# Reading a lysine-rimmed strand: a nanobody against an SPOR domain protein

What would you do with Phe117? It is a large aromatic residue on a strand of the target, with Val118 and Phe119 beside it. Lysines stand around it: Lys99, Lys106 and Lys110 on helices, Lys90 on another strand. A binder here must deal with grease and positive charge at once.

The target is an SPOR domain-containing protein from unclassified Flavobacteriales. The binder is a nanobody, which reaches out with three loops, CDR1, CDR2 and CDR3. Residues are numbered sequentially along each chain. Nobody has measured binding here: every structure and every outcome below is computed by a predictive model.

Target sequence: MRLIIISSVLLFNFLAISQENHTYVYYHNQRIDTLISQYQVLRKNEKISVFRILLSSNESPEKIQKIKKNYLNYYPLEIVEEIFEPPYFKAVTGAYLDKKNADKKKEEIKKKFKSCFVFQEDISIETFKQHHD

Starting nanobody: EVQLLESGGGLVQPGGSLRLSCAASGRIYSIYNMAWFRQAPGKERELVSEIFSGGNTDYADSVKGRFTISRDNSKNTLYLQMNSLKPEDTAVYYCNAKVQTEGGLGDYWGQGTLVTVSS

In the starting design, binder Phe52 lies against target Phe51, Lys99, Phe119 and Gln120, while binder Leu105 touches Leu54, Ser56, Ser57 and Phe117. Each mutant below is built on the running best, which at first is this design.

## 1. p.Tyr29Ser and p.Lys98Tyr

Is binding to the target enhanced by a mutant carrying p.Tyr29Ser in CDR1 and p.Lys98Tyr in CDR3? Yes, predicted binding is enhanced, and both mutations are carried forward.

What changes? Tyr29 hydrogen-bonds to the backbone of target Pro86 and touches Pro87 and Tyr88; Ser29 keeps only a hydrogen bond to Tyr88. Lys98 rests on Phe117. Tyr98 does too, and adds Ser115 and a hydrogen bond to Lys110. Perhaps a ring with a hydroxyl suits this mix of aromatic and polar neighbours better than another positive charge. The two mutations come together, so neither can claim the gain.

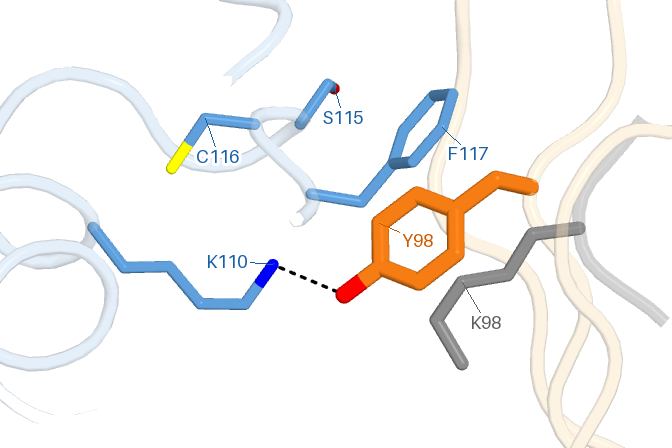
Close-up of p.Lys98Tyr with target Lys110, Ser115, Cys116 and Phe117; the old side chain is gray, the new one orange and the target's residues blue. The close-ups each come from a single predicted structure, whose polar contacts are dashed; a bond that most other predictions lack is treated as absent in the text.

## 2. p.Asn33Tyr

Compare the p.Asn33Tyr mutant, changed in CDR1, with the running best: which is predicted to bind the target more tightly? The running best, by a wide margin, and it stays in place.

Asn33 sits against target Phe117 and hydrogen-bonds to the backbone of Val118. With Tyr33, the model finds no placement it can trust, so there are no new contacts to read. A plausible reason is size: tyrosine is much bulkier than asparagine, and this spot may lack the room.

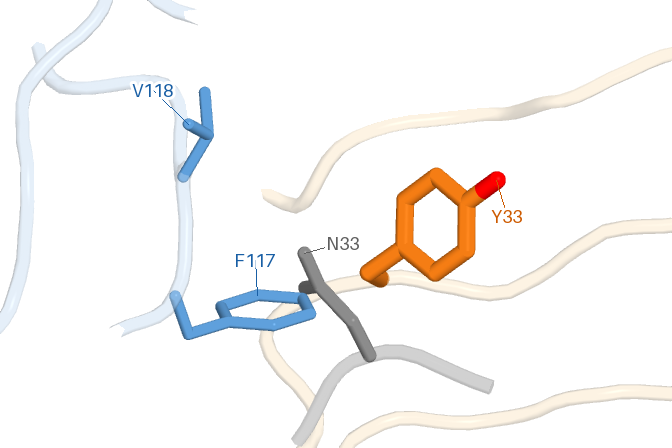
Close-up of p.Asn33Tyr with target Phe117 and Val118.

## 3. p.Asp58Tyr

Suppose someone claims that p.Asp58Tyr, in CDR2, would impair recognition of the target. True? Not true; recognition is predicted to improve, and Tyr58 joins the running best.

This may surprise you, because Asp58 makes a salt bridge with target Lys99, and the mutation gives it up. In return, Tyr58 lies against both Lys99 and Phe51 and hydrogen-bonds to Gln120. The likely lesson is that an aromatic ring can cover a lysine's long carbon chain while also meeting a greasy neighbour. This mutation stands alone, so the predicted gain belongs to it.

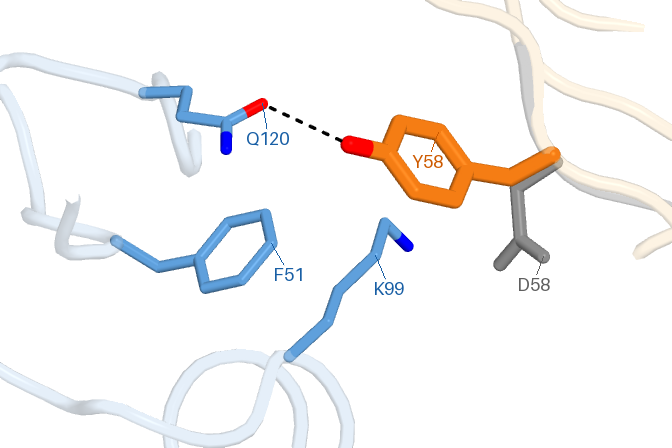
Close-up of p.Asp58Tyr with target Phe51, Lys99 and Gln120.

## 4. p.Ser30Arg and p.Ser53Trp

Does pairing p.Ser30Arg in CDR1 with p.Ser53Trp in CDR2 sacrifice binding strength? Yes, a great deal of predicted strength is sacrificed, and the running best is kept.

Neither serine has a steady contact with the target, so what is there to lose? The arrangement as a whole, it seems: the model no longer settles on a dependable placement for the binder. Two large side chains arriving together might disturb the fit, but without readable contacts that remains a guess.

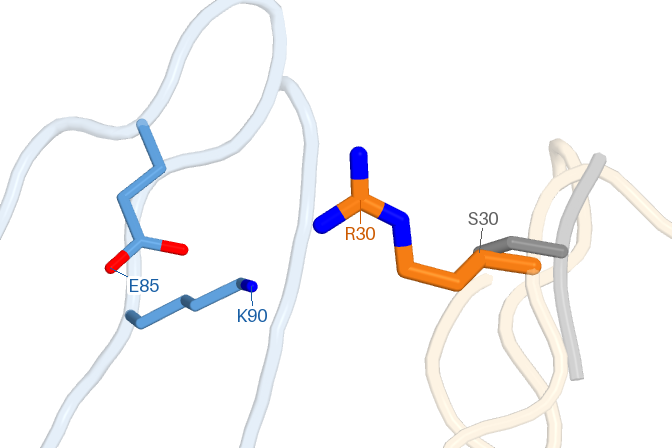
Close-up of p.Ser30Arg, laid onto the earlier design's pose, with target Glu85 and Lys90.

## 5. p.Tyr58Glu, p.Tyr98Trp and p.Leu105Tyr

Is binding enhanced by a mutant combining p.Tyr58Glu in CDR2 with p.Tyr98Trp and p.Leu105Tyr in CDR3? No, predicted binding is greatly diminished, and all three mutations are dropped.

Look at what is being replaced. Tyr58 covers target Phe51 and Lys99 and bonds to Gln120. Tyr98 touches Ser115 and Phe117 and bonds to Lys110. Leu105 lies against Ser56, Ser115 and Phe117, with backbone hydrogen bonds to Ser57 and Ser115. Three working positions change at once and no trustworthy placement survives, so the blame cannot be divided among them.

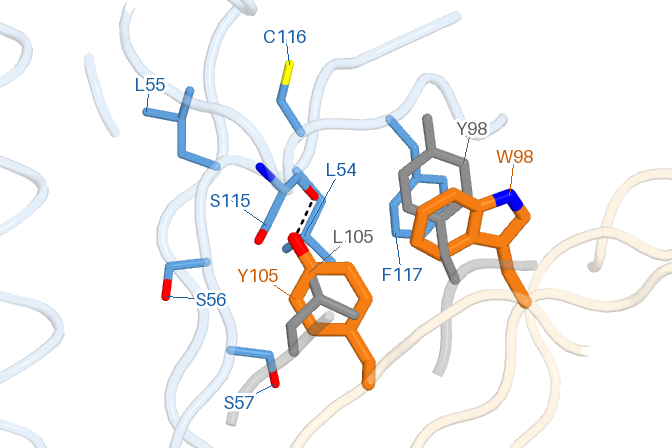
Close-up of p.Leu105Tyr and p.Tyr98Trp with target Leu54, Leu55, Ser56, Ser57, Ser115, Cys116 and Phe117.

## 6. p.Glu102Gly and p.Asp107Glu

Compare the mutant with p.Glu102Gly and p.Asp107Glu, both in CDR3, with the running best: which should bind the target more tightly? The mutant, according to the prediction, and it becomes the running best.

Can the contacts tell us why? Hardly. Position 102 has no steady contact with the target before or after. Asp107 makes a salt bridge with target Lys110, and so does Glu107. The acidic charge facing that lysine is preserved, but the source of the gain stays open.

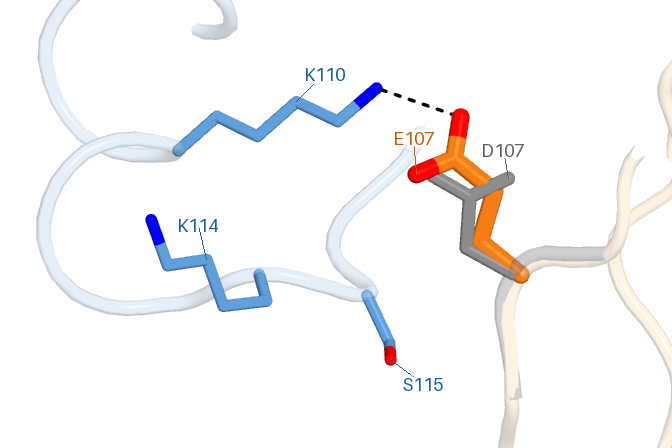
Close-up of p.Asp107Glu with target Lys110, Lys114 and Ser115.

## 7. p.Tyr32Arg and p.Leu105Ile

Would p.Tyr32Arg in CDR1, together with p.Leu105Ile in CDR3, impair recognition of the target? True, recognition is predicted to be impaired, and the running best stands.

Tyr32 and Arg32 both lie against target Phe117, but the arginine also brings its positive charge close to Lys90. That repulsion is a reasonable suspect. Ile105 still touches Ser115 and Phe117, while exchanging contact with Ser56 for Ser57 and a backbone hydrogen bond to Ser57 for one to Ser115. Elsewhere, Ser29 loses its bond to Tyr88. Which mutation costs more cannot be told.

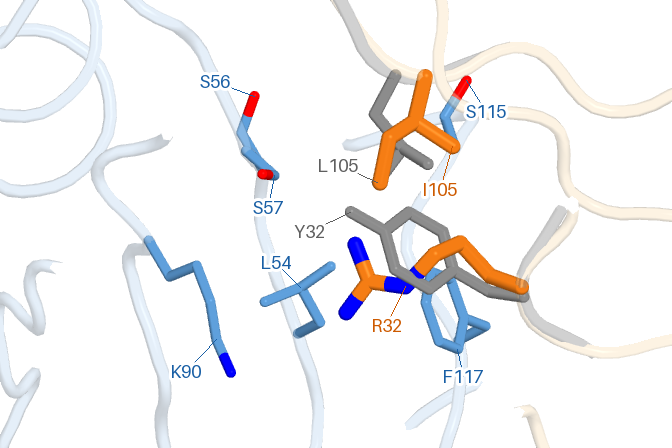
Close-up of p.Leu105Ile and p.Tyr32Arg with target Leu54, Ser56, Ser57, Lys90, Ser115 and Phe117.

## 8. p.Phe52Ser, p.Leu105Ser and p.Gly106His

Does a mutant with p.Phe52Ser in CDR2, and p.Leu105Ser and p.Gly106His in CDR3, sacrifice binding strength? Yes, the predicted sacrifice is large, and nothing is carried forward.

Phe52 covers target Phe51, Lys99, Val118, Phe119 and Gln120; Ser52 has no steady contact at all. Ser105 hydrogen-bonds to Ser57 but leaves Phe117, Ser56 and Ser115. His106, like Gly106, only grazes Ser115. Small polar side chains probably cannot replace the greasy surface removed here, though the three changes are not separated.

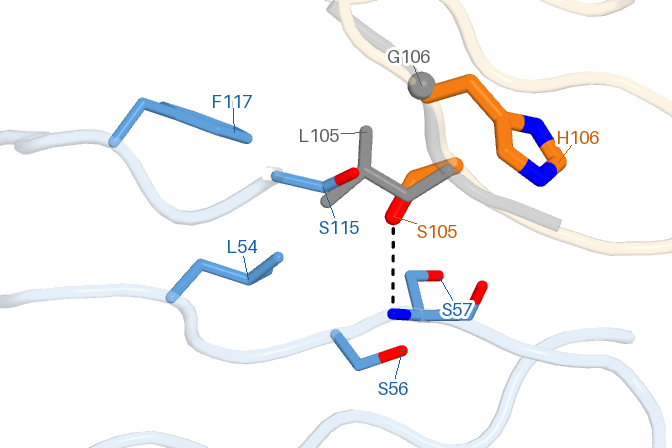
Close-up of p.Leu105Ser and p.Gly106His with target Leu54, Ser56, Ser57, Ser115 and Phe117.

## 9. p.Asn56Ser and p.Tyr98Glu

Is binding enhanced by p.Asn56Ser in CDR2 with p.Tyr98Glu in CDR3? No, predicted binding is strongly diminished, and the running best is retained.

Wouldn't an acid be welcome among lysines? Glu98 does form a salt bridge with target Lys106 and still touches Phe117. Yet it gives up what Tyr98 has: contact with Ser115 and hydrogen bonds to Lys110 and the backbone of Cys116. One salt bridge may not repay the lost aromatic ring. Ser56 keeps the bond to Gln120 that Asn56 makes, but its share in the loss is untested.

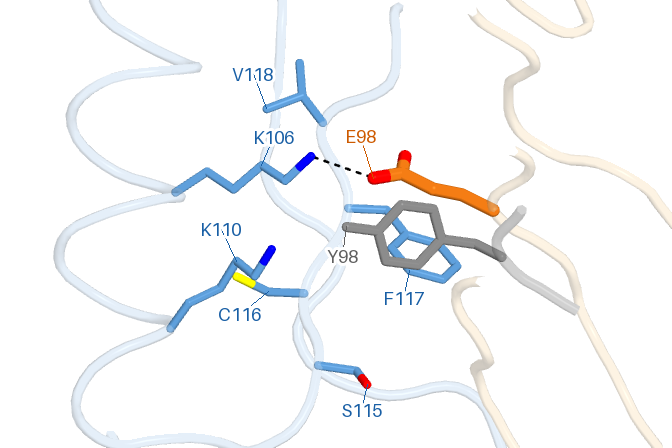
Close-up of p.Tyr98Glu with target Lys106, Lys110, Ser115, Cys116, Phe117 and Val118.

## 10. p.Gly104Gln and p.Leu105Ile

Compare the mutant with p.Gly104Gln and p.Leu105Ile, neighbours in CDR3, with the running best: which is expected to bind more tightly? The running best, so it remains.

Gln104 comes no closer than Gly104, with only marginal contact to target Ser57 and Asn58. Ile105 again gives up Ser56 for Ser57 and moves its backbone hydrogen bond from Ser57 to Ser115, while staying on Phe117. Leucine and isoleucine are equally greasy but differently branched, so shape may matter here. Isoleucine has not been tried alone, however.

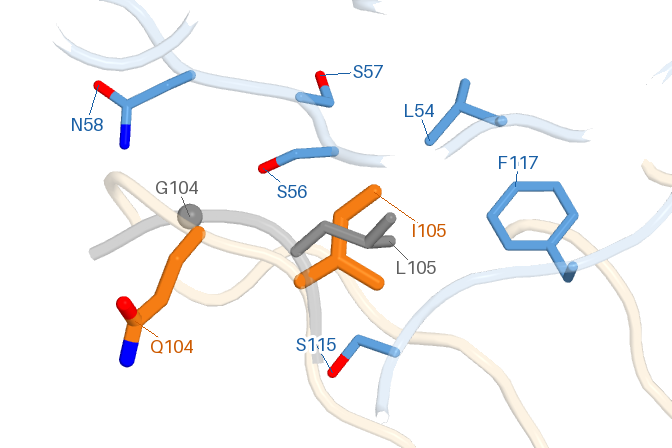
Close-up of p.Leu105Ile and p.Gly104Gln with target Leu54, Ser56, Ser57, Asn58, Ser115 and Phe117.

## 11. p.Phe52Met, p.Tyr98Ala and p.Gly104Ser

Someone proposes that p.Phe52Met in CDR2, with p.Tyr98Ala and p.Gly104Ser in CDR3, would impair recognition. True? True, recognition is predicted to be impaired, and the running best does not change.

Met52 holds on to target Phe51, Lys99, Val118 and Phe119, losing only Gln120. Ala98 keeps Phe117 but loses Ser115, Lys110 and the backbone of Cys116. Ser104 makes the same faint contacts as glycine. The trimmed side chain at 98 loses the most, which makes it a suspect rather than a proven cause.

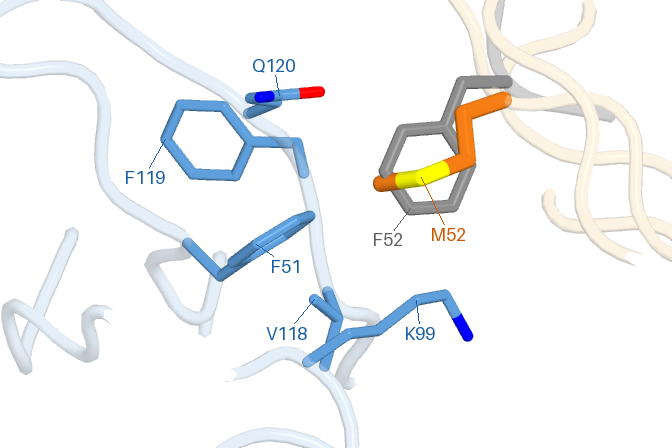
Close-up of p.Phe52Met with target Phe51, Lys99, Val118, Phe119 and Gln120.

## 12. p.Ser30Arg, p.Ser53Trp and p.Gly54Arg

Does the mutant with p.Ser30Arg in CDR1, and p.Ser53Trp and p.Gly54Arg in CDR2, sacrifice binding strength? No, predicted strength improves, and all three mutations enter the running best.

None of the replaced residues has a steady target contact. Now Trp53 covers target Leu54, Glu85, Lys90, Phe117 and Phe119. Arg54 forms salt bridges with Glu85 and Glu121 and touches Phe119. Arg30 bonds to the backbone of Pro86 and lies on Tyr88, despite sitting near the like-charged Lys90. Tyr32 gains a hydrogen bond to Ser57, while Glu50 loses its salt bridge with Lys99.

Arg30 and Trp53 did badly as a pair earlier. Arg54's opposite-charge pairing may help them, but positions 102 and 107 have also changed since then, so the comparison is not clean.

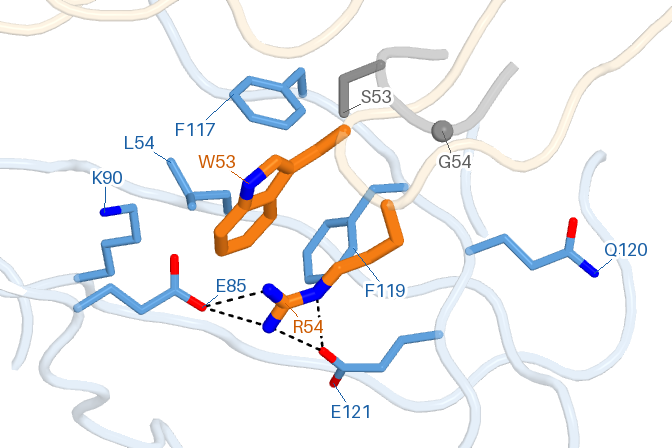
Close-up of p.Ser53Trp and p.Gly54Arg with target Leu54, Glu85, Lys90, Phe117, Phe119, Gln120 and Glu121.

## 13. p.Tyr32Glu and p.Leu105Glu

Is binding enhanced by p.Tyr32Glu in CDR1 with p.Leu105Glu in CDR3? No, predicted binding is severely diminished, and the running best holds.

Glu32 gains a salt bridge with target Lys90 and stays on Phe117, but loses Tyr32's hydrogen bond to Ser57. Glu105 bonds to Ser56 and to the backbone of Ser57, yet leaves Phe117. New polar bonds appear, and still the prediction falls. Putting charge where a greasy side chain met an aromatic one is a likely part of the cost.

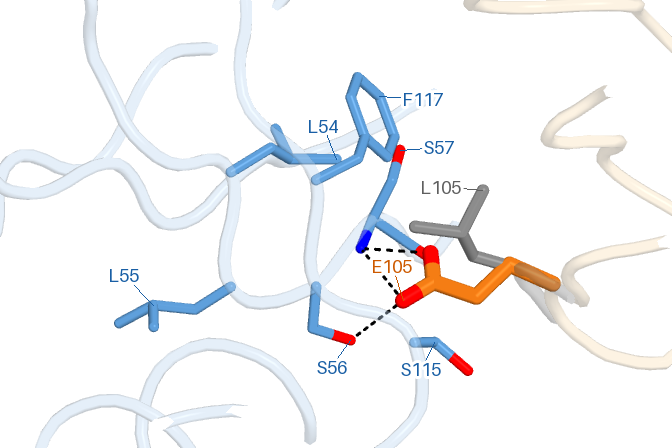
Close-up of p.Leu105Glu with target Leu54, Leu55, Ser56, Ser57, Ser115 and Phe117.

## 14. p.Tyr32Ser

Compare the p.Tyr32Ser mutant, altered in CDR1 alone, with the running best: which should bind the target more tightly? The running best, by a large predicted margin, so Tyr32 stays.

Tyr32 hydrogen-bonds to target Ser57 and Lys90 and lies against Lys90 and Phe117. Ser32 keeps only Phe117. Glu50 recovers its salt bridge with Lys99, and Tyr98 its bond to Lys110, but these do not rescue the prediction. With a single mutation, the loss traces to position 32, probably because serine is too small to do tyrosine's work.

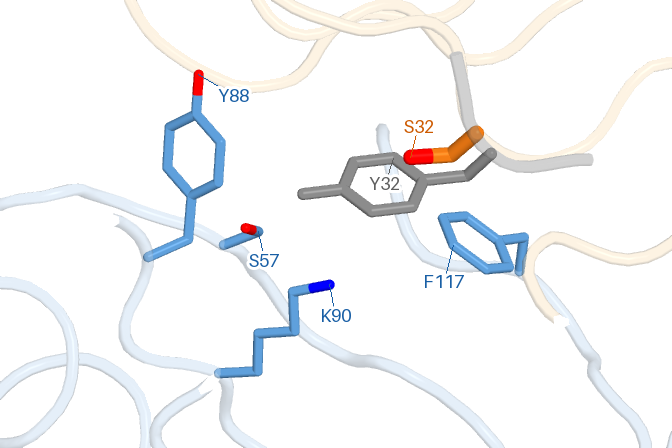
Close-up of p.Tyr32Ser with target Ser57, Tyr88, Lys90 and Phe117.

## 15. p.Arg30Lys, p.Tyr32Gln and p.Tyr98Arg

Would p.Arg30Lys and p.Tyr32Gln in CDR1, joined by p.Tyr98Arg in CDR3, impair recognition? True, it is predicted to be badly impaired, and the running best survives.

Arg30 holds the Pro86 backbone and Tyr88, Tyr32 reaches Ser57, Lys90 and Phe117, and Tyr98 touches Ser115 and Phe117. After the change, no reliable placement emerges. Losing two aromatic rings and adding a positive charge near lysines would fit that result, but the three effects cannot be separated.

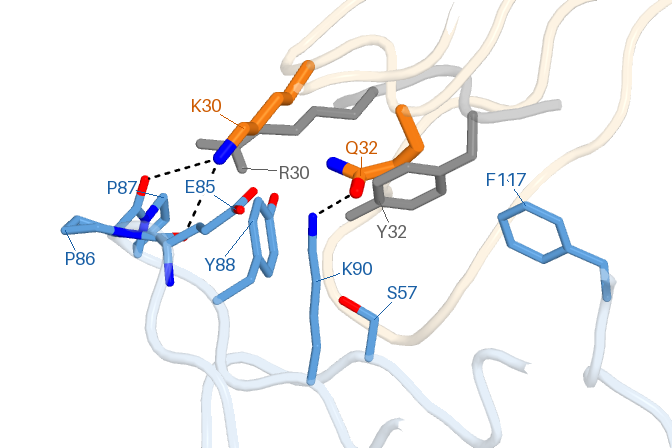
Close-up of p.Arg30Lys and p.Tyr32Gln with target Ser57, Glu85, Pro86, Pro87, Tyr88, Lys90 and Phe117.

## 16. p.Ser29Glu and p.Leu105Tyr

Does combining p.Ser29Glu in CDR1 with p.Leu105Tyr in CDR3 sacrifice binding strength? Yes, much of the predicted strength is sacrificed, and neither mutation is kept.

Count the contacts and you might expect the opposite. Tyr105 keeps target Ser56, Ser115 and Phe117 and adds Leu54 and Ser57. Glu29 retains the hydrogen bond to Tyr88. But Glu29 also sits near the binder's own Glu59, and that like-charge repulsion may hurt. Otherwise the contacts do not explain so large a drop.

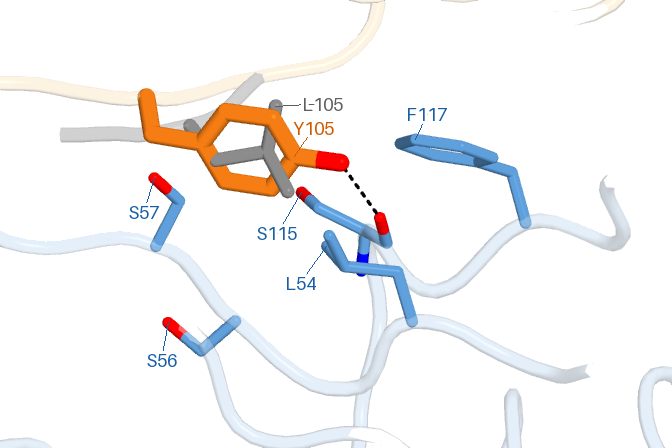
Close-up of p.Leu105Tyr with target Leu54, Ser56, Ser57, Ser115 and Phe117.

## What does this target want?

The overall best is the mutant that brought in Arg30, Trp53 and Arg54, on top of the earlier gains. It is predicted to bind far better than the starting design.

Final nanobody: EVQLLESGGGLVQPGGSLRLSCAASGRISRIYNMAWFRQAPGKERELVSEIFWRGNTYYADSVKGRFTISRDNSKNTLYLQMNSLKPEDTAVYYCNAYVQTGGGLGEYWGQGTLVTVSS

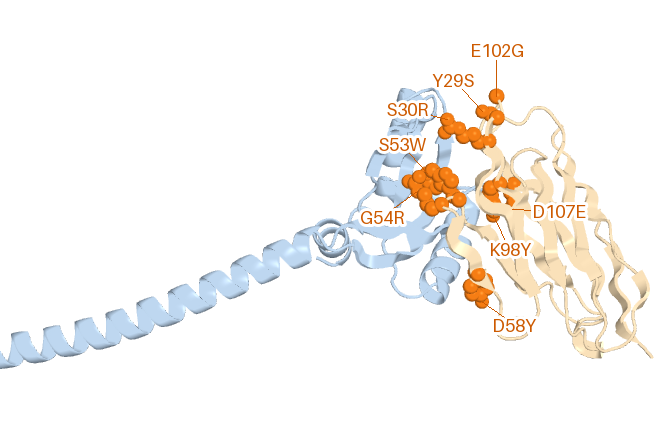
The whole final complex, with the target pale blue, the binder pale orange and the side chains that differ from the start shown as orange spheres.

So what do the predictions favor? Above all, aromatic side chains that can also deal with polar neighbours. Tyr32 has the clearest support, since serine alone costs a great deal. Tyr58 earns its place alone, covering Lys99. Tyr98 beside Phe117 outlasts every replacement tried, though each came with other changes.

Keep Phe52 and Leu105 greasy. Even isoleucine or tyrosine at 105 appears only in weaker mutants, always in company. Keep Asn33, where tyrosine alone fails badly. An acid at 107 faces Lys110, and Arg54 answers Glu85 and Glu121; Arg30 and Trp53 are favored alongside Arg54, not proven individually.

What should you avoid? Do not assume that a new salt bridge pays for a lost ring, and be wary of extra positive charge near Lys90 at position 32. Finally, do not trust contact counts alone: some predicted losses come with more contacts, not fewer.